Biochemist: Our target is a four helix bundle protein from the FCB group of bacteria, and our binder is a 73-residue minibinder.

Target sequence: MTHKDLEVYKLSLDLVEEIYSLTKDFPSSENYGLTSQLRRAAVSLPSNIAEGSSRGSTKDFIRFLNIASGSLSEVETQLIIAERIGYVAFPDTLKNNINSIQKMLYRLKQALTKKIND

Starting binder: MTEDNKDLIMIVQVMVDWLEEEGVLTEEITAKFNELKAVARAENADPDEVFRVFREAKKLLKDRGDEKDEANQ

Predicted starting complex, target first:
């Protein structure tokens, strides 16, 4: 795992922490619904970064980073739903963190794509 | 052990393994991770206690990663 991979991974742990914190106050009727879906999507982000970084193939790493980006988009969509239902306000700080992680994933994928073309 | 608790252990384990591989794992981080595993694996695991320990572990891991980044500058 490189320094750039580690930085994205550290931010993804912050995201997991915040999702668990926000979903603790959701109704118990959501324990196997929106709460579970949000937590799984959040954990999928660091999990796919770690899986991709442990692979010996740059192409595999890009594939796992694409999955991670998709998981992050799912978190954002589910937070929008949770806000519209009235379970939580979607904080601007969290929106900014999600955007930052997406930008970092994009730049990492671009760098890896250039490496493949070498 | 609940799926949530398994997930929290797994994502902390990844970073612990990375710090160990880099030769920068500390006794403090190891002890905190052992605490996380103990509270998460308890028969009557308290979800609030598990999350508190996870948060503490995350802070130590993040701080150690930041120290390594500064040393490499």
């Amino acid at each position: 795992m490189t320094h750039k991979d580690l930085e994205v991974y550290k931010l993804s742990l912050d995201l997991v922490e915040e999702i668990y914190s926000l979903t603790k106050d959701f109704p118990s009727s959501e324990n196997y619904g929106l709460t579970s879906q949000l937590r799984r999507a959040a954990v999928s982000l660091p999990s796919n970064i770690a899986e991709g970084s442990s692979r010996g193939s740059t192409k595999d790493f890009i594939r796992f980073l694409n999955i991670a980006s998709g998981s992050l988009s799912e978190v954002e969509t589910q937070l929008i739903i949770a806000e519209r239902i009235g379970y939580v306000a979607f904080p601007d700080t969290l929106k900014n963190n999600i955007n930052s992680i997406q930008k970092m994933l994009y730049r990492l994928k671009q760098a890896l794509t250039k490496k493949i073309n070498d | 052990m609940t799926e949530d608790n398994k997930d929290l252990i797994m994502i902390v384990q990844v970073m612990v393994d990375w710090l160990e591989e880099e030769g920068v794992l500390t006794e403090e981080i190891t002890a905190k991770f052992n605490e996380l595993k103990a509270v998460a694996r308890a028969e009557n695991a308290d979800p609030d206690e598990v999350f508190r320990v996870f948060r503490e572990a995350k802070k130590l891991l993040k701080d150690r990663g930041d120290e390594k980044d500064e040393a490499n500058q």

Where do they meet?

Structural biologist: On a mostly helical face of the target. Binder helix 1 lies against target Leu6, Tyr9, Leu13, Val16, Tyr20, Val43 and Pro46, while helix 3 follows a charged strip formed by target Lys10, Asp14, Glu17 and Lys24. Every structure and outcome here is computed by a predictive model, not measured.

Biochemist: How does E3Q+D66N fare?

Structural biologist: It comes out far ahead in the prediction and becomes the baseline for what follows. Binder position 3 has no stable target contact before or after. On helix 3, neutral Asn66 hydrogen bonds to target Lys10, where Asp66 forms a salt bridge. Binder Asp4 also gains a hydrogen bond to target Tyr20. Shedding negative charge may help, but neither substitution can be credited alone.

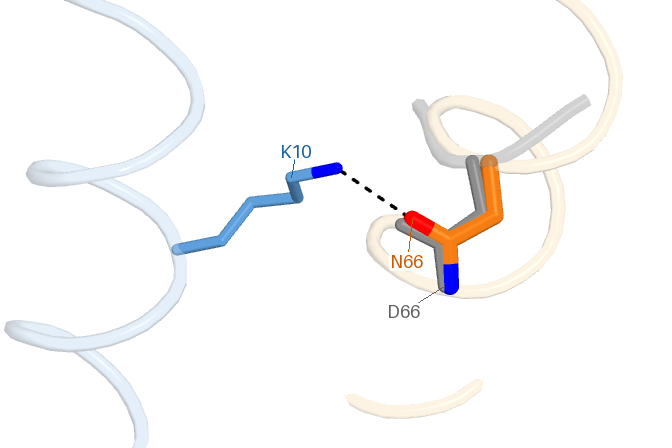
D66N beside target Lys10, with the old side chain gray, the new one orange and target residues blue. The close-ups each come from a single predicted structure, whose polar contacts are dashed; some don't hold up in repeat predictions, and the text doesn't count them.

Biochemist: What about K62Y?

Structural biologist: That falls far behind, so Lys62 stays. On helix 3, the lysine forms a salt bridge with target Asp14. Tyrosine still rests against target Lys10 and Asp14, and hydrogen bonds to both, but it is uncharged. The charge pairing is probably worth more than those bonds.

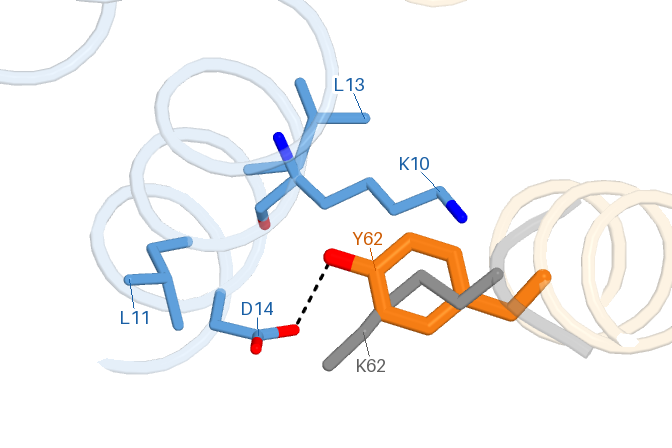
K62Y with target Lys10, Leu13 and Asp14.

Biochemist: And R55K?

Structural biologist: The prediction puts it ahead, and it is carried forward. Both side chains lie against target Glu17 from helix 3, and both are positive. The contacts don't explain the preference for lysine.

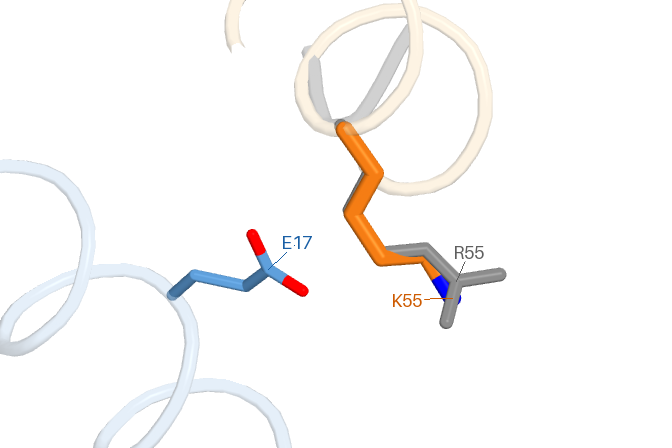
R55K beside target Glu17.

Biochemist: What happens with F54A?

Structural biologist: It lands far behind, and Phe54 is kept. The ring, on helix 3, presses against target Glu17; with alanine, the binder cannot be placed reliably. A methyl group fills much less space, so I infer that the ring's bulk supports the interface, the binder's fold, or both.

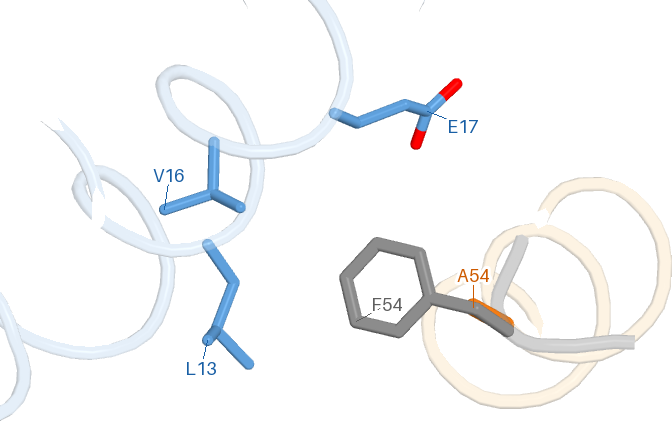
F54A laid onto the baseline's pose, near target Leu13, Val16 and Glu17.

Biochemist: How does G65S compare?

Structural biologist: This design comes out ahead and is the new baseline. Gly65 makes no lasting target contact, whereas serine touches target Lys10 and hydrogen bonds to it. Binder Gln3 also meets target Arg40. The added bond may help, as may replacing a flexible glycine within helix 3.

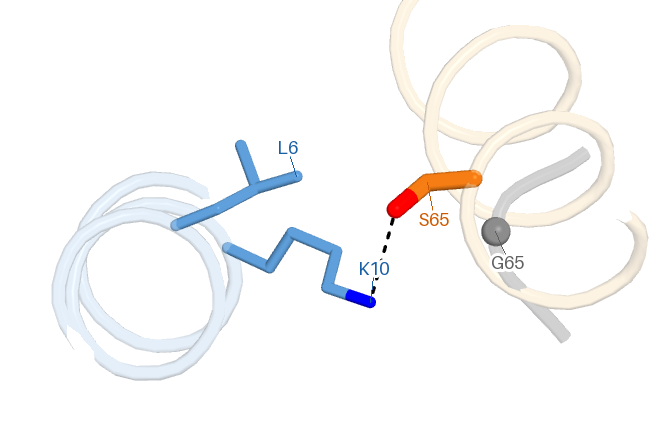
G65S with target Leu6 and Lys10.

Biochemist: What does V12L+M15L do?

Structural biologist: It moves ahead, and both helix 1 leucines join the baseline. Leu12 just grazes target Leu13, where valine has no consistent contact. Leu15 keeps methionine's packing against target Tyr9 and Leu13 but leaves Lys10. Elsewhere, binder Gln73 gains a hydrogen bond to target His3, and the Gln3 contact goes. Leucine favors helices and is less flexible than methionine, which may suit this nonpolar patch, though the two contributions can't be separated.

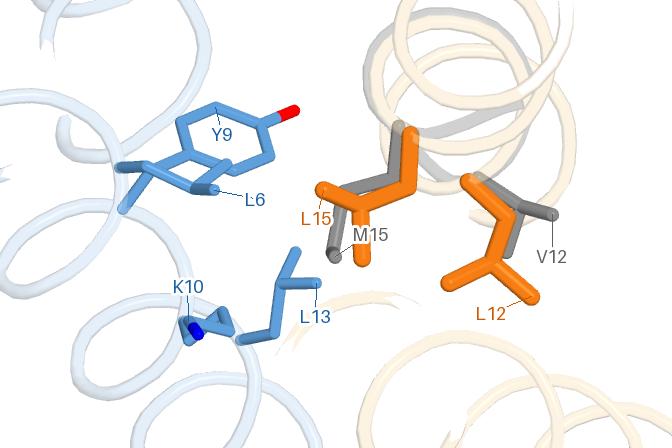
V12L+M15L with target Leu6, Tyr9, Lys10 and Leu13.

Biochemist: And L12E+K55A?

Structural biologist: Far behind in the prediction, so neither is adopted. In the baseline, Leu12 brushes target Leu13 and Lys55 lies against target Glu17; the variant has no dependable pose. Glutamate puts a charge near a nonpolar patch, and alanine removes a long, positive side chain beside an acid. Either could be responsible.

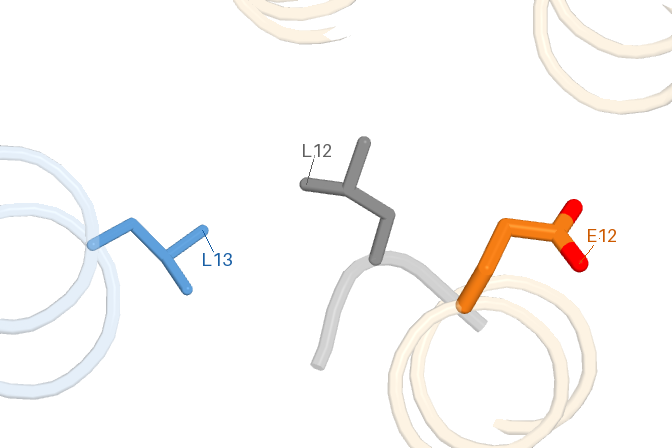
L12E laid onto the baseline's pose, near target Leu13.

Biochemist: Where does D69T come out?

Structural biologist: About level, and the baseline stands. Asp69, on helix 3, touches and hydrogen bonds to target His3 and forms a salt bridge with target Lys10. Threonine retains only the packing against His3, which suggests that those polar bonds add little overall.

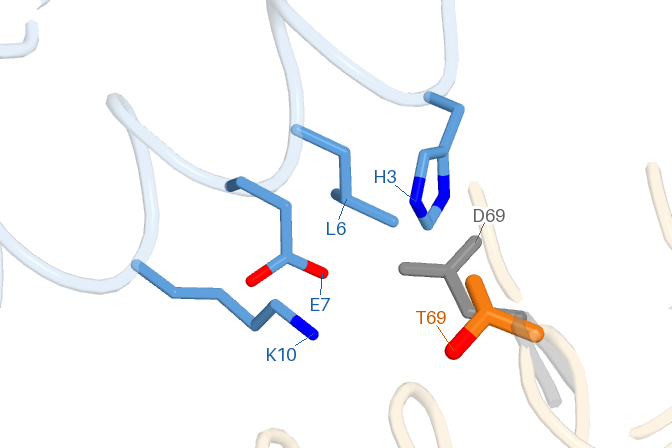
D69T with target His3, Leu6, Glu7 and Lys10.

Biochemist: What about D48H?

Structural biologist: The prediction hardly moves, so Asp48 remains. Its salt bridge from helix 3 to target Lys24 disappears, and histidine finds no regular partner. A salt bridge can be worth little when water solvates the separate charges just as well, which may apply here.

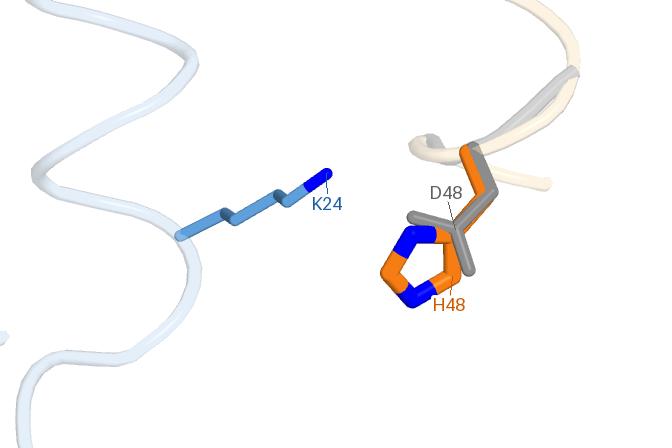
D48H near target Lys24.

Biochemist: How does K58R+N66D fare?

Structural biologist: It drops far behind and is set aside. On helix 3, Arg58 keeps lysine's packing against target Leu13 and its salt bridges to Asp14 and Glu17. Asp66 trades a hydrogen bond for a salt bridge with target Lys10. Those contacts look harmless, but over on helix 1, binder Asp4 loses target Tyr20 and Arg39. The binder may sit differently, though I can't assign that to either substitution.

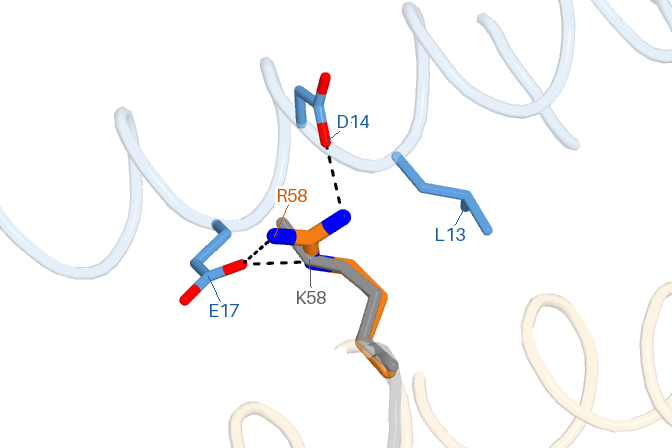
K58R with target Leu13, Asp14 and Glu17.

Biochemist: And K58R+S65E?

Structural biologist: This one also comes out far behind, leaving the baseline as it is. Here Arg58 only leans on target Glu17, without its salt bridges. Glu65 forms a salt bridge with target Lys10, which the baseline's Ser65 by now only skims. Binder Asp4 again loses its partners. Arginine's broader head group at position 58 is the common suspect, but neither design isolates it.

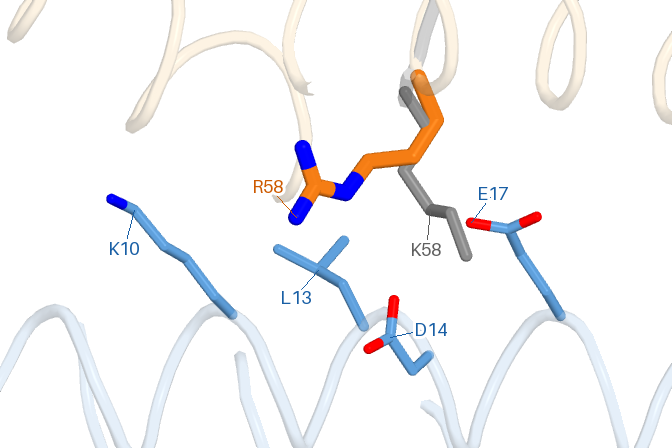
K58R with target Lys10, Leu13, Asp14 and Glu17.

Biochemist: What does D69L give?

Structural biologist: Roughly a tie, so it isn't taken up. Leucine gives up aspartate's polar bonds and nestles against target His3 and Leu6, while binder Gln73 loses its hydrogen bond to His3. Nonpolar contact may compensate, or this position may simply matter little.

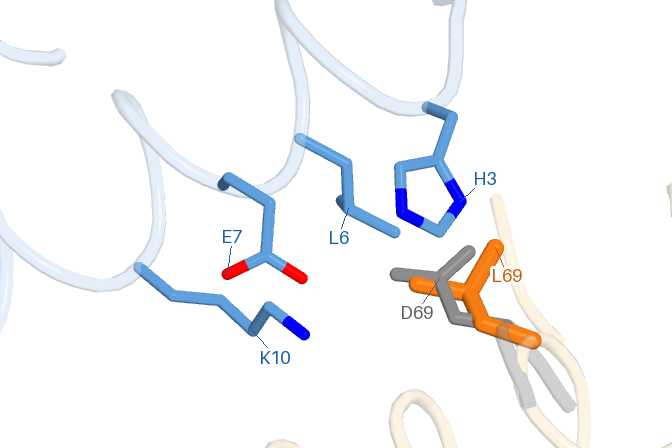
D69L with target His3, Leu6, Glu7 and Lys10.

Biochemist: How about D7N+D69I?

Structural biologist: It comes out neither ahead nor behind, and both aspartates stay. On helix 1, Asn7 sits against target Val43 just as Asp7 does. Ile69 touches target His3 without aspartate's polar bonds, and the Gln73 hydrogen bond is again lost. Neither substituted position appears to need its charge.

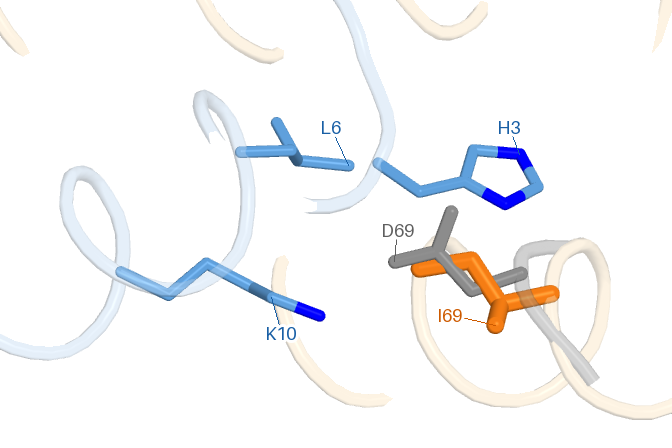
D69I with target His3, Leu6 and Lys10.

Biochemist: What happens with I11F+F51S?

Structural biologist: The prediction places it far behind, and neither is kept. Ile11, on helix 1, fits among target Leu13, Val16 and Pro46, with a backbone hydrogen bond to Tyr9. Phe51, on helix 3, covers target Glu17, Tyr20 and Ser21. The variant's placement is too uncertain to read contacts from. Phenylalanine may crowd the first site, serine may leave the second bare, or both.

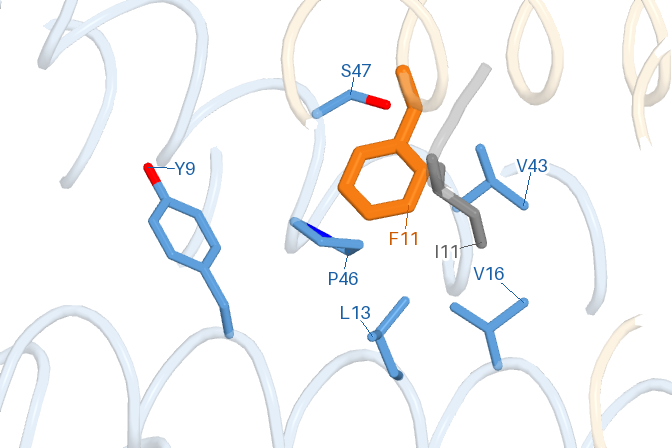
I11F among target Tyr9, Leu13, Val16, Val43 and Pro46.

Biochemist: And D4F+L8Y?

Structural biologist: It trails far behind, so the baseline holds. On helix 1, Phe4 lies against target Arg39 and Arg40, giving up aspartate's salt bridge to Arg39 and hydrogen bond to Tyr20. Tyr8 meets target Tyr20 as leucine does, but binder Phe51 and Phe54 both lose packing. The missing polar bonds or the added bulk could account for it.

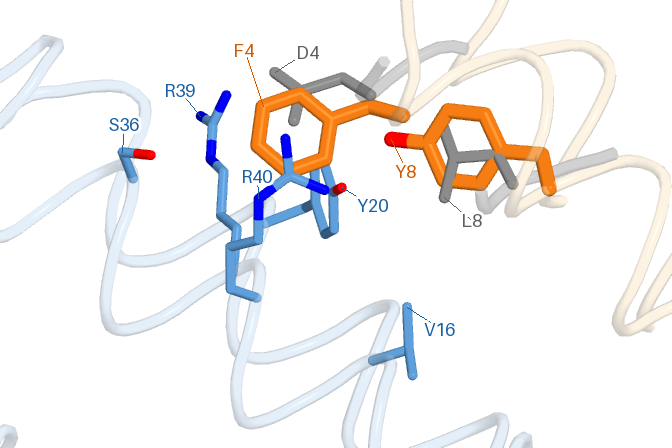
D4F+L8Y with target Val16, Tyr20, Arg39 and Arg40.

Biochemist: How does W18R+D69I compare?

Structural biologist: It comes out far behind and is not carried forward. In the baseline, Trp18 on helix 1 covers target Leu6, and Asp69 engages target His3 and Lys10. The variant yields no trustworthy arrangement. Since Ile69 is tolerated alongside D7N, the likelier cause is W18R, which puts a charge where a broad ring meets a nonpolar side chain.

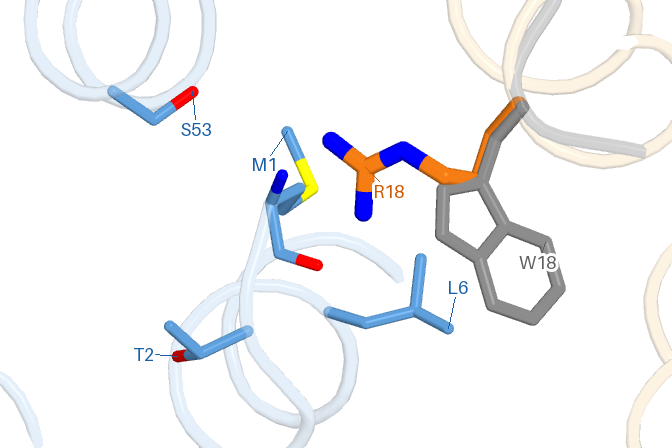
W18R laid onto the baseline's pose, near target Met1, Thr2, Leu6 and Ser53.

Biochemist: Which design ranks highest overall?

Structural biologist: The one carrying E3Q+V12L+M15L+R55K+G65S+D66N. It comes out far ahead of the start, with a confidently predicted interface.

Its sequence is: MTQDNKDLIMILQVLVDWLEEEGVLTEEITAKFNELKAVARAENADPDEVFRVFKEAKKLLKDRSNEKDEANQ

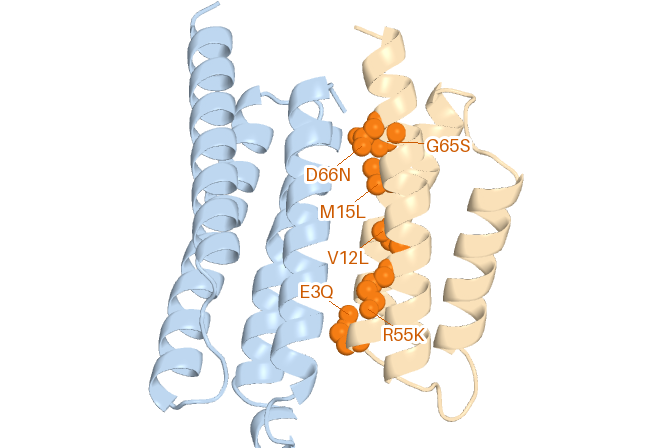
The whole final complex, with the target pale blue, the binder pale orange and side chains that differ from the start as orange spheres.

Biochemist: So what does this target want from a binder?

Structural biologist: The predictions favor a nonpolar face on helix 1: Ile11 and Leu15 around target Leu13, Leu12 at the margin, Leu8 against target Tyr20, and Trp18 over target Leu6. On helix 3 they favor the aromatic bulk of Phe54 and probably Phe51. Of these, only Phe54 is changed alone, so the others are less certain.

Around that core, they favor lysines at binder positions 55, 58 and 62, facing target Asp14 and Glu17; small, neutral, polar residues at 65 and 66, near target Lys10; and Asp4 reaching target Tyr20 and Arg39. Binder positions 7, 48 and 69 look tolerant.

They argue against shrinking Phe54 or putting tyrosine at 62. More tentatively, they disfavor arginine at 58, charges at 12 or 18, and aromatic rings at 4, 8 or 11. An extra salt bridge is no guarantee of stronger predicted binding: its value seems to depend on where it sits.